Tuning a nanobody against cold shock-like protein CspA

A lone tryptophan marks the binding site on cold shock-like protein CspA. It belongs to a group of aromatic residues on the strands, flanked by a helix and a stretch rich in charged side chains. All structures and outcomes here are computed predictions, and none has been tested at the bench.

Target sequence: MEFGNIKWFSTEKGYGFIKPEAKGSDVFVHISTLERSGIRPDSLKGENKEKGIKGERVSYELREERGKNGEERKSAINLKLLEG

Starting nanobody: QVQLQESGGGLVQAGGSLRLSCAASGSVFSGFIAGWYRQAPGKQRELVAAIDFIDYQFYANSVKGRFTISRDNAANTVYLQMNSLKPEDTAVYYCNVVDFEYDGGFEDYWGQGTQVTVSS

The predicted pose of the binder on its target:
């Protein structure tokens, strides 16, 4: 189980990214993952660095897959909004 | 590089059906992320349906129950079955594939589009 904050999400593009709490690259998240997780895409506002706003805090699982050239591909599944 | 070719568009009467196909060539993916978008004249492009690499699906509310996205990984092809077509579905339909090779620089590939015209 991983944790992070929504960096941005675009309903027009059908995807977005999570900034992980752990060291590493931003994590891809697809609109179908939001639908399966019961999260409305338009509820995700993401970060706003000018206002000092971090994006929505989430937990997720990493799905890893290798591309044609052997590179690792990581995306989020089983996403949950964490509010406290 | 991935190249996409849409087909299956055309003129159809309201209530009819069409099946769009999008064949990917170049790099072959087993379980790629794809979507169908549409753009009517004077409107913004909108996501219609999407499928991820583990077959999770998404549909816009305006097409739920009428459209079905599917994928044939062996043929590197994604489909959009469109039933009960309405004049409001008239648009150019685009296929999109997302390439995961760069995080933060993820690359979208787009087809040239296929026209769907639904007459009343």
């Amino acid at each position: 189980m991983e944790f992070g904050n929504i960096k941005w999400f675009s309903t027009e593009k059908g995807y977005g990214f999570i900034k992980p709490e752990a060291k590493g690259s931003d994590v891809f998240v697809h609109i179908s993952t939001l639908e399966r997780s019961g999260i409305r895409p338009d509820s995700l506002k993401g970060e706003n660095k000018e206002k000092g706003i971090k994006g929505e805090r989430v937990s997720y699982e990493l799905r890893e897959e290798r591309g044609k050239n052997g590179e690792e591909r990581k995306s989020a599944i089983n996403l949950k909004l964490l509010e406290g | 590089q991935v190249q996409l070719q849409e087909s299956g568009g055309g003129l159809v009467q309201a209530g009819g059906s069409l099946r769009l196909s999008c064949a990917a060539s170049g790099s072959v993916f087993s379980g790629f992320i794809a979507g169908w978008y549409r753009q009517a004249p004077g409107k913004q492009r909108e996501l219609v349906a999407a499928i991820d690499f583990i077959d999770y699906q998404f549909y816009a509310n305006s097409v739920k129950g009428r459209f079905t996205i599917s994928r044939d990984n062996a043929a590197n092809t994604v489909y959009l079955q469109m039933n009960s077509l309405k004049p409001e579905d008239t648009a150019v339909y685009y296929c999109n594939v997302v390439d995961f090779e760069y995080d933060g620089g993820f690359e979208d590939y787009w087809g040239q589009g296929t026209q769907v015209t639904v007459s009343s």

Numbering runs sequentially along each chain, with no antibody scheme. Substitutions are always in the binder, and each design is built on and compared with the current lead, initially the starting nanobody.

1. Changing I to T at position 54, F to Y at 100, E to N at 101 and D to S at 103 lowers predicted affinity. In the lead, binder I54 in CDR2 rests on target R63, and F100 in CDR3 on target F28 and R73. Any relief from removing the acid near target E71 goes unseen, as no reliable pose emerges.

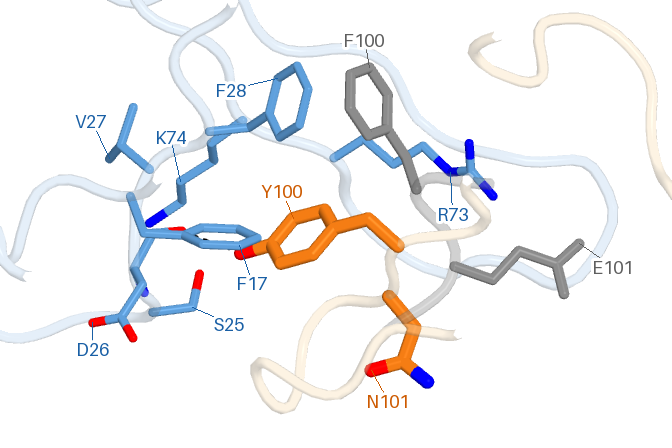
Binder F100Y and E101N near target F17, F28 and R73, with old side chains gray, new ones orange and target residues blue. Dashes in these pictures mark polar contacts in a single prediction; the text counts only contacts that most of the models share.

2. With G to L at position 31, the nanobody is predicted to bind far better. This CDR1 glycine has no lasting contact, whereas leucine lies against target E65 and R66 and hydrogen-bonds to R73 through its backbone. A side chain here probably fills unused space along those long residues, outweighing lost packing by binder F29 and F53. This becomes the current lead.

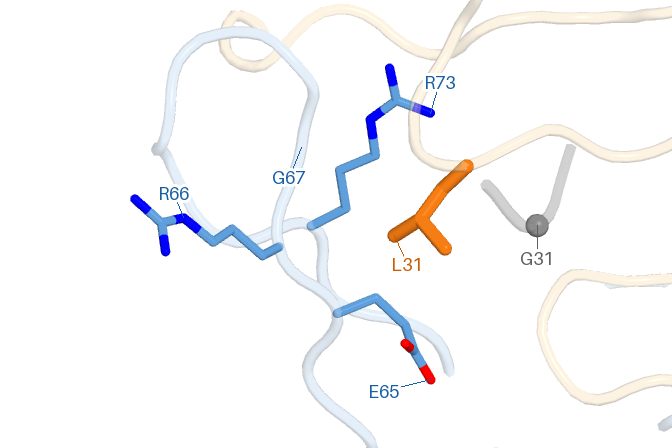
G31L beside target E65, R66 and R73, with the old binder overlaid on the new pose.

3. Combining I to D at position 51, D to K at 52, F to W at 58 and E to D at 101 has a strongly negative predicted effect. Binder D52 normally meets target H30 and S32, while F58 covers I31, S32 and E35. Larger side chains may crowd this helix, but without a dependable pose that remains a guess.

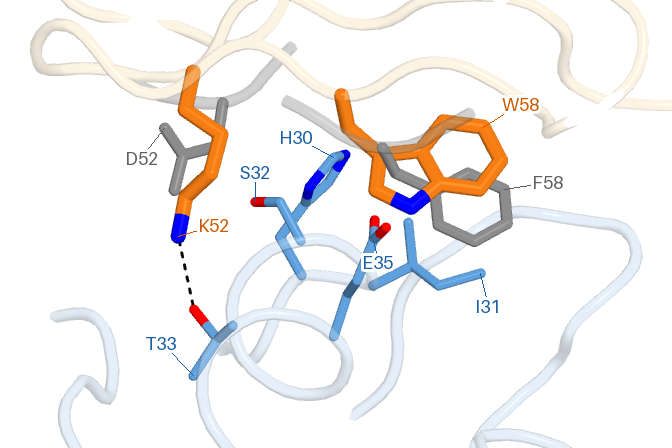
D52K and F58W near target H30, I31, S32 and E35.

4. After D to H at position 52, Y to L at 56, D to W at 99 and F to E at 100, the modelled interface deteriorates sharply. Binder H52 loses the hydrogen bond to target S32, L56 only grazes R36, and W99 gives up the salt bridge to R73. Binder E100 leaves target F28 and sits against E71, a like charge. The pose shifts, and these losses probably add up.

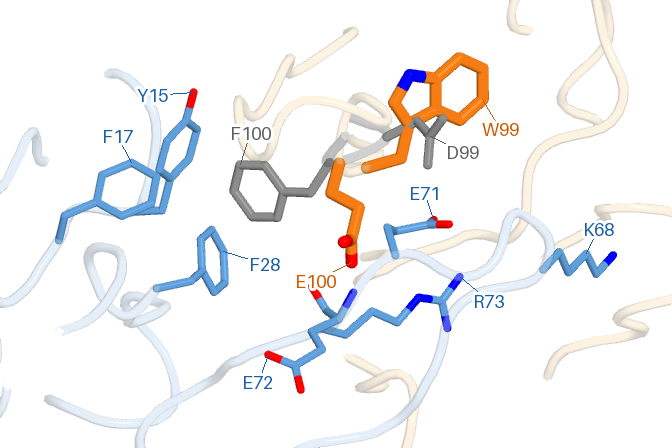
F100E and D99W near target F28, E71 and R73.

5. Swapping D to I at position 52, D to E at 99, and F to L at both 100 and 106 is predicted to be very harmful. The set removes a hydrogen-bonding group beside target S32 and the CDR3 rings that lie on target F28 and Y15. No trustworthy pose remains to show which matters most.

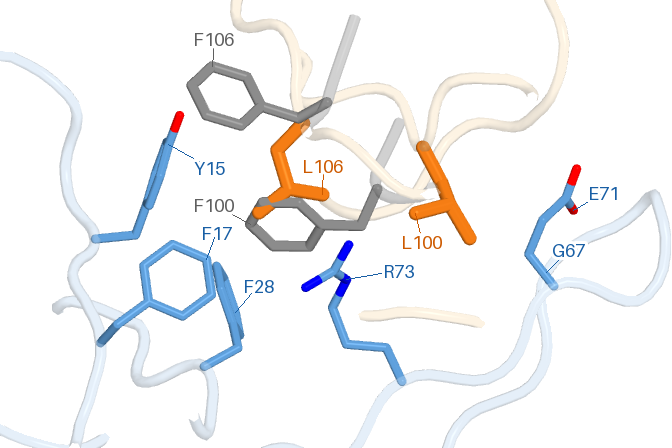
F100L and F106L near target Y15, F17 and F28.

6. On its own, F to Y at position 100 is predicted to be harmless, with no clear gain. Tyrosine keeps the packing on target F28 and R73 and the backbone hydrogen bond to R73. The ring seems to do the work in either case, and the lead stays.

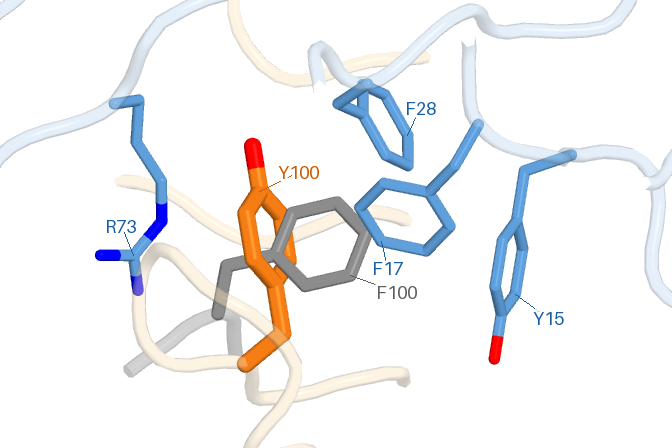
F100Y against target F28 and R73.

7. The design with I to D at position 54, D to K at 99, E to Y at 101 and F to W at 106 is predicted to bind far worse. Lysine puts a positive charge where binder D99 pairs with target R73, and tryptophan adds bulk at target Y15. Both are plausible problems, though the model finds no convincing pose.

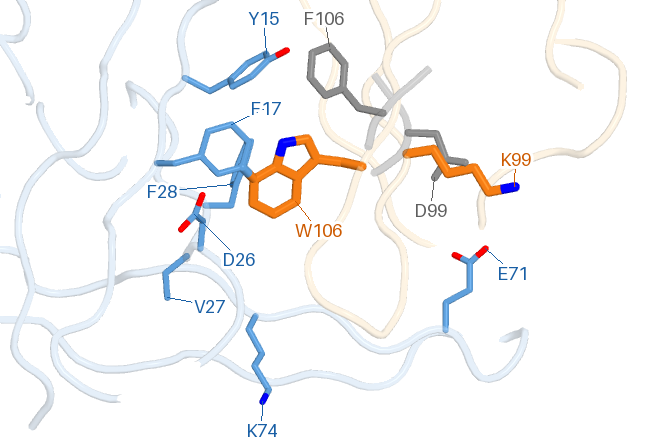
F106W and D99K near target Y15, F17 and E71.

8. Predicted affinity is much lower with Y to V at position 56. This CDR2 tyrosine lies on target R36, and valine still touches R36 while adding S32, so the contacts alone do not explain the drop. A short, branched side chain may cover the arginine poorly or suit the loop badly.

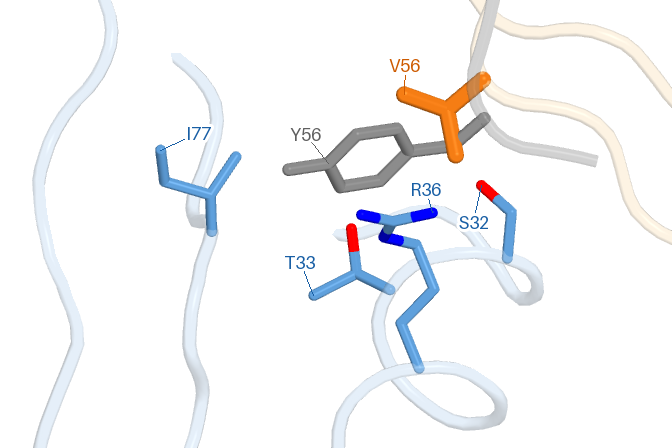
Y56V beside target S32 and R36.

9. With D to N at position 52, F to Y at 58, E to I at 101 and G to R at 104, the modelled interface improves. Binder N52 stays on target H30 but moves its hydrogen bond from S32 to S75, and Y58 keeps the same helix contacts. Binder I101 and R104 contribute little directly. Shedding acids near target glutamates may help, but no substitution is isolated. All four carry forward in the new lead.

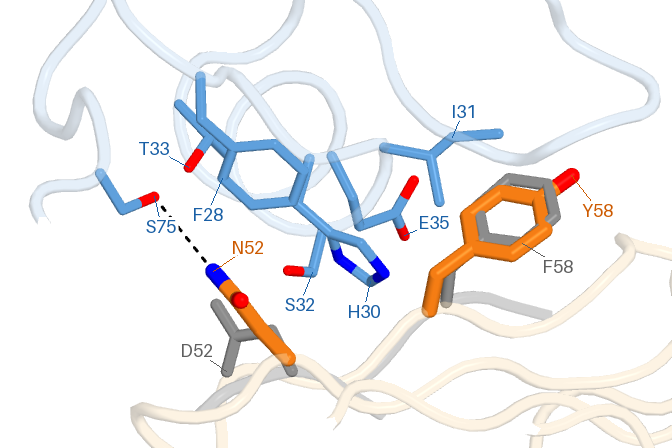
F58Y and D52N near target H30, I31, S32, E35 and S75.

10. The predicted effect of Y to V at position 102 is negative. This CDR3 tyrosine has no stable contact in the lead, while valine packs on target E72 and K74 and pairs backbones with E72. However, CDR1 loses its hold on target K68 and R66, so the local gain may come at a cost elsewhere.

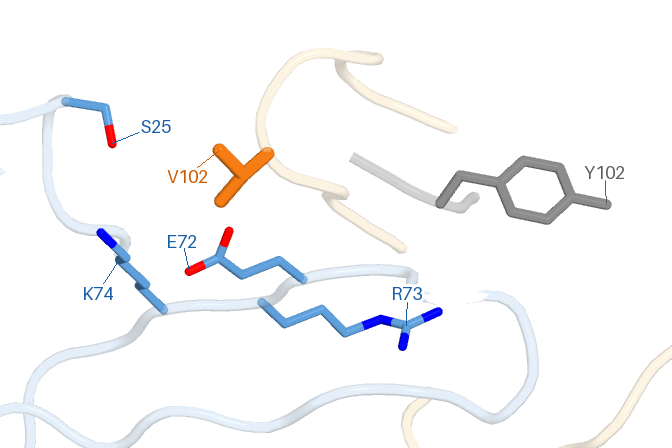
Y102V near target E72 and K74, with the old binder overlaid on the new pose.

11. Changing A to V at position 50, F to P at 53, Y to N at 56 and V to T at 98 gives far lower predicted affinity. Binder F53 normally nestles among target F28, E65, R73, K74 and S75, with Y56 on R36 and I77, and V98 on Y15. Losing both rings and constraining CDR2 with proline could be costly, but no credible pose is available to check.

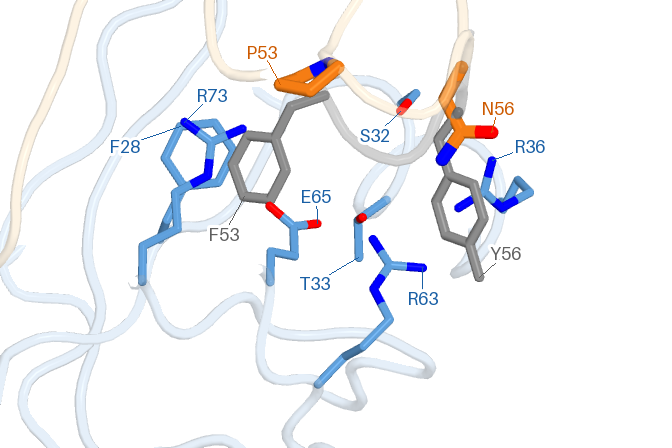
F53P and Y56N near target F28, R36, E65 and R73.

12. With F to S at position 53 alone, the nanobody is predicted to bind worse. Serine trades the ring's broad packing for hydrogen bonds to target R63 and E65, and the pose shifts. Although this patch is charged, it appears to prefer a large flat group against its long side chains.

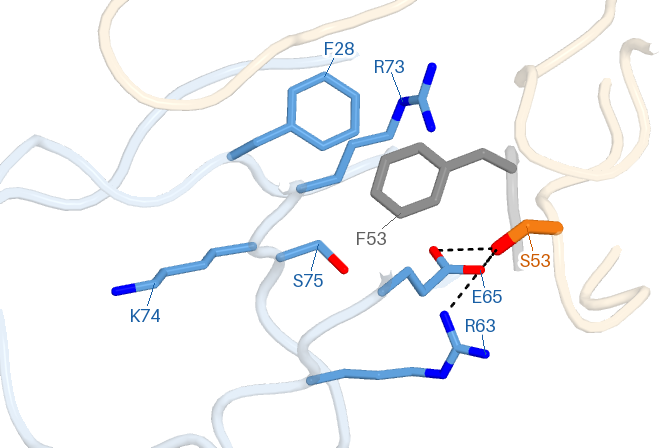
F53S among target R63, E65, R73 and S75.

13. On the current lead, F to Y at position 100 is predicted to be harmful. Phenylalanine here packs only on target R73, while tyrosine reaches F17 and F28 and bonds to R73 through its backbone. As in design 10, CDR1 loses target K68 and R66, which may offset the gain. The contrast with design 6 shows that background matters.

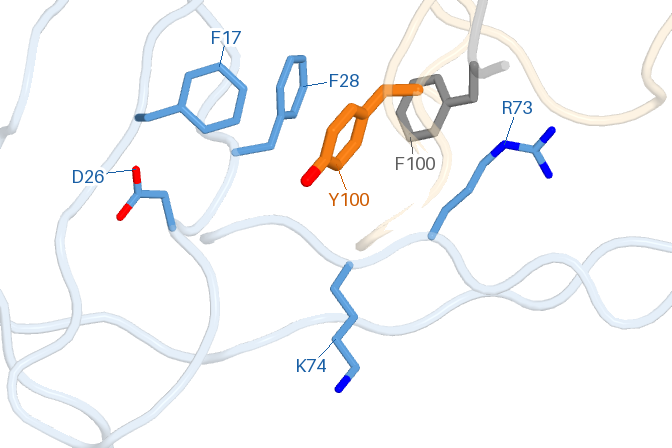
F100Y near target F17, F28 and R73.

14. Together, S to T at position 30, L to K at 31, Y to L at 56 and F to Y at 100 raise predicted affinity. Binder T30 lets go of target K68, K31 packs on E65 with a backbone bond to R73, and L56 just brushes the helix. Binder Y100 spans target F17, F28 and R73 and bonds to the K74 backbone, while binder F29 gains R66 and G67. This rearranged CDR1 may accommodate Y100 better, though credit belongs to the set, which becomes the lead.

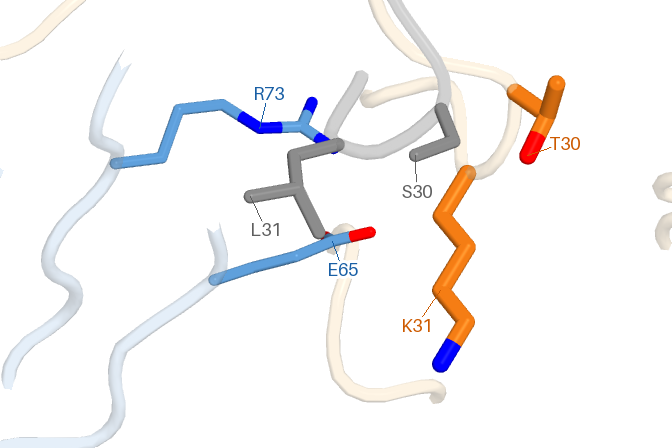
L31K and S30T near target E65 and R73, with the old binder overlaid on the new pose.

15. In this background, Y to V at position 102 makes the modelled interface deteriorate. Binder Y102 now packs on target S25, E72 and K74 and hydrogen-bonds to the S25 backbone. Valine keeps E72 and K74 but loses S25, apparently lacking the reach, and binder Y100 loses its bond to K74.

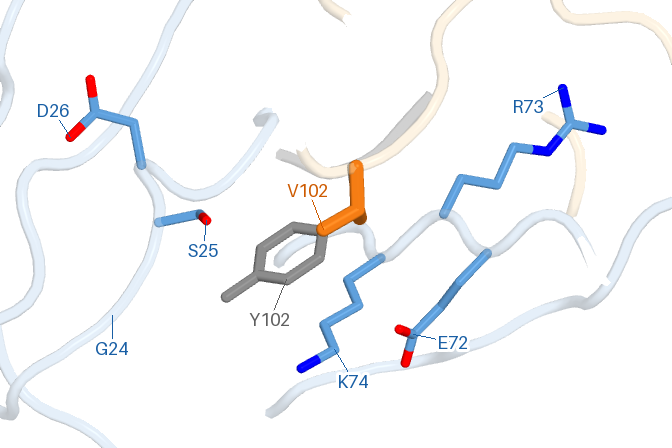
Y102V near target S25, E72 and K74.

16. The combination of F to L at position 53, L to Q at 56, I to L at 101 and F to Y at 106 is predicted to bind much worse. Binder L53 hardly reaches the patch that phenylalanine fills, and Y106 keeps target Y15 and F17 but loses W8. Binder Q56 gains contacts with target S32 and R36, and L101 stays on E71, so the two ring substitutions are the likelier causes.

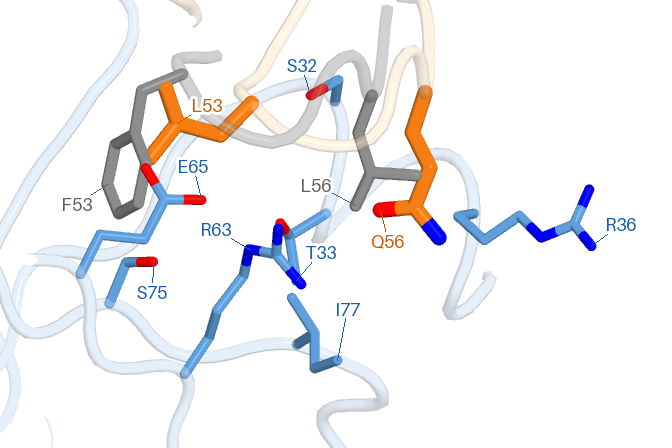
F53L and L56Q near target S32, R36, E65 and S75.

17. With F to L at position 53, Y to F at 58, F to Y at 106 and D to E at 108, the predicted effect is strongly negative. Binder F58 keeps the helix contacts, and E108 retains the salt bridge to target K13 and the hydrogen bond to Y15. Again L53 disengages and Y106 loses target W8, which casts suspicion on this shared pair without separating them.

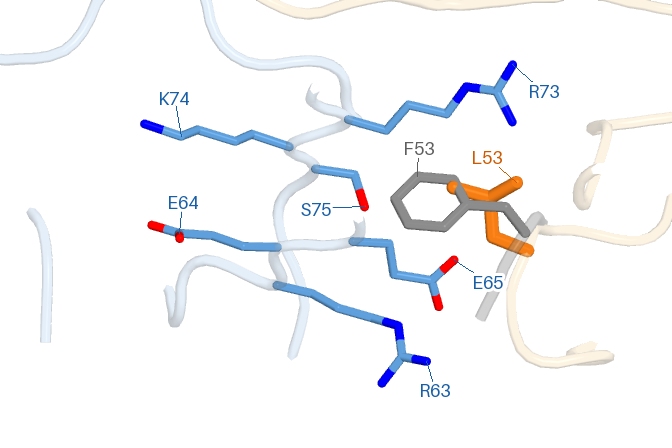
F53L near target E65, R73, K74 and S75.

The best overall is design 14, predicted to bind far better than the start, with a confidently modelled interface. It carries T30, K31, N52, L56, Y58, Y100, I101 and R104.

Final nanobody: QVQLQESGGGLVQAGGSLRLSCAASGSVFTKFIAGWYRQAPGKQRELVAAINFIDLQYYANSVKGRFTISRDNAANTVYLQMNSLKPEDTAVYYCNVVDYIYDRGFEDYWGQGTQVTVSS

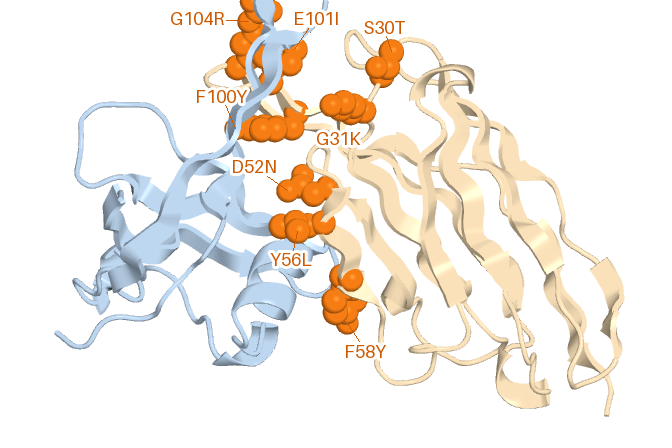
The final complex, with the target pale blue, the binder pale orange and side chains that differ from the start as orange spheres.

The predictions favor aromatic rings on this target, even over its charged surface. That means binder F53 against target E65 and R73 to S75, a ring at 100 over target F17, F28 and R73, and F106 on target W8, Y15 and F17. Binder Y102 suits the gap between target S25 and E72, and a ring at 58 covers the helix. Position 31 is best given a sizeable side chain, leucine or lysine, alongside target E65.

The favored polar contacts are a small hydrogen-bonding residue at binder 52, an acid at 108 facing target K13 and Y15, and framework K64 paired with target E35. The predictions argue against glycine at 31, serine at 53 and valine at 56 or 102, and more tentatively against leucine at 53 or replacing several contact residues at once. Tyrosine at 100 is favored only in the company of other substitutions, so it needs judging in each new background.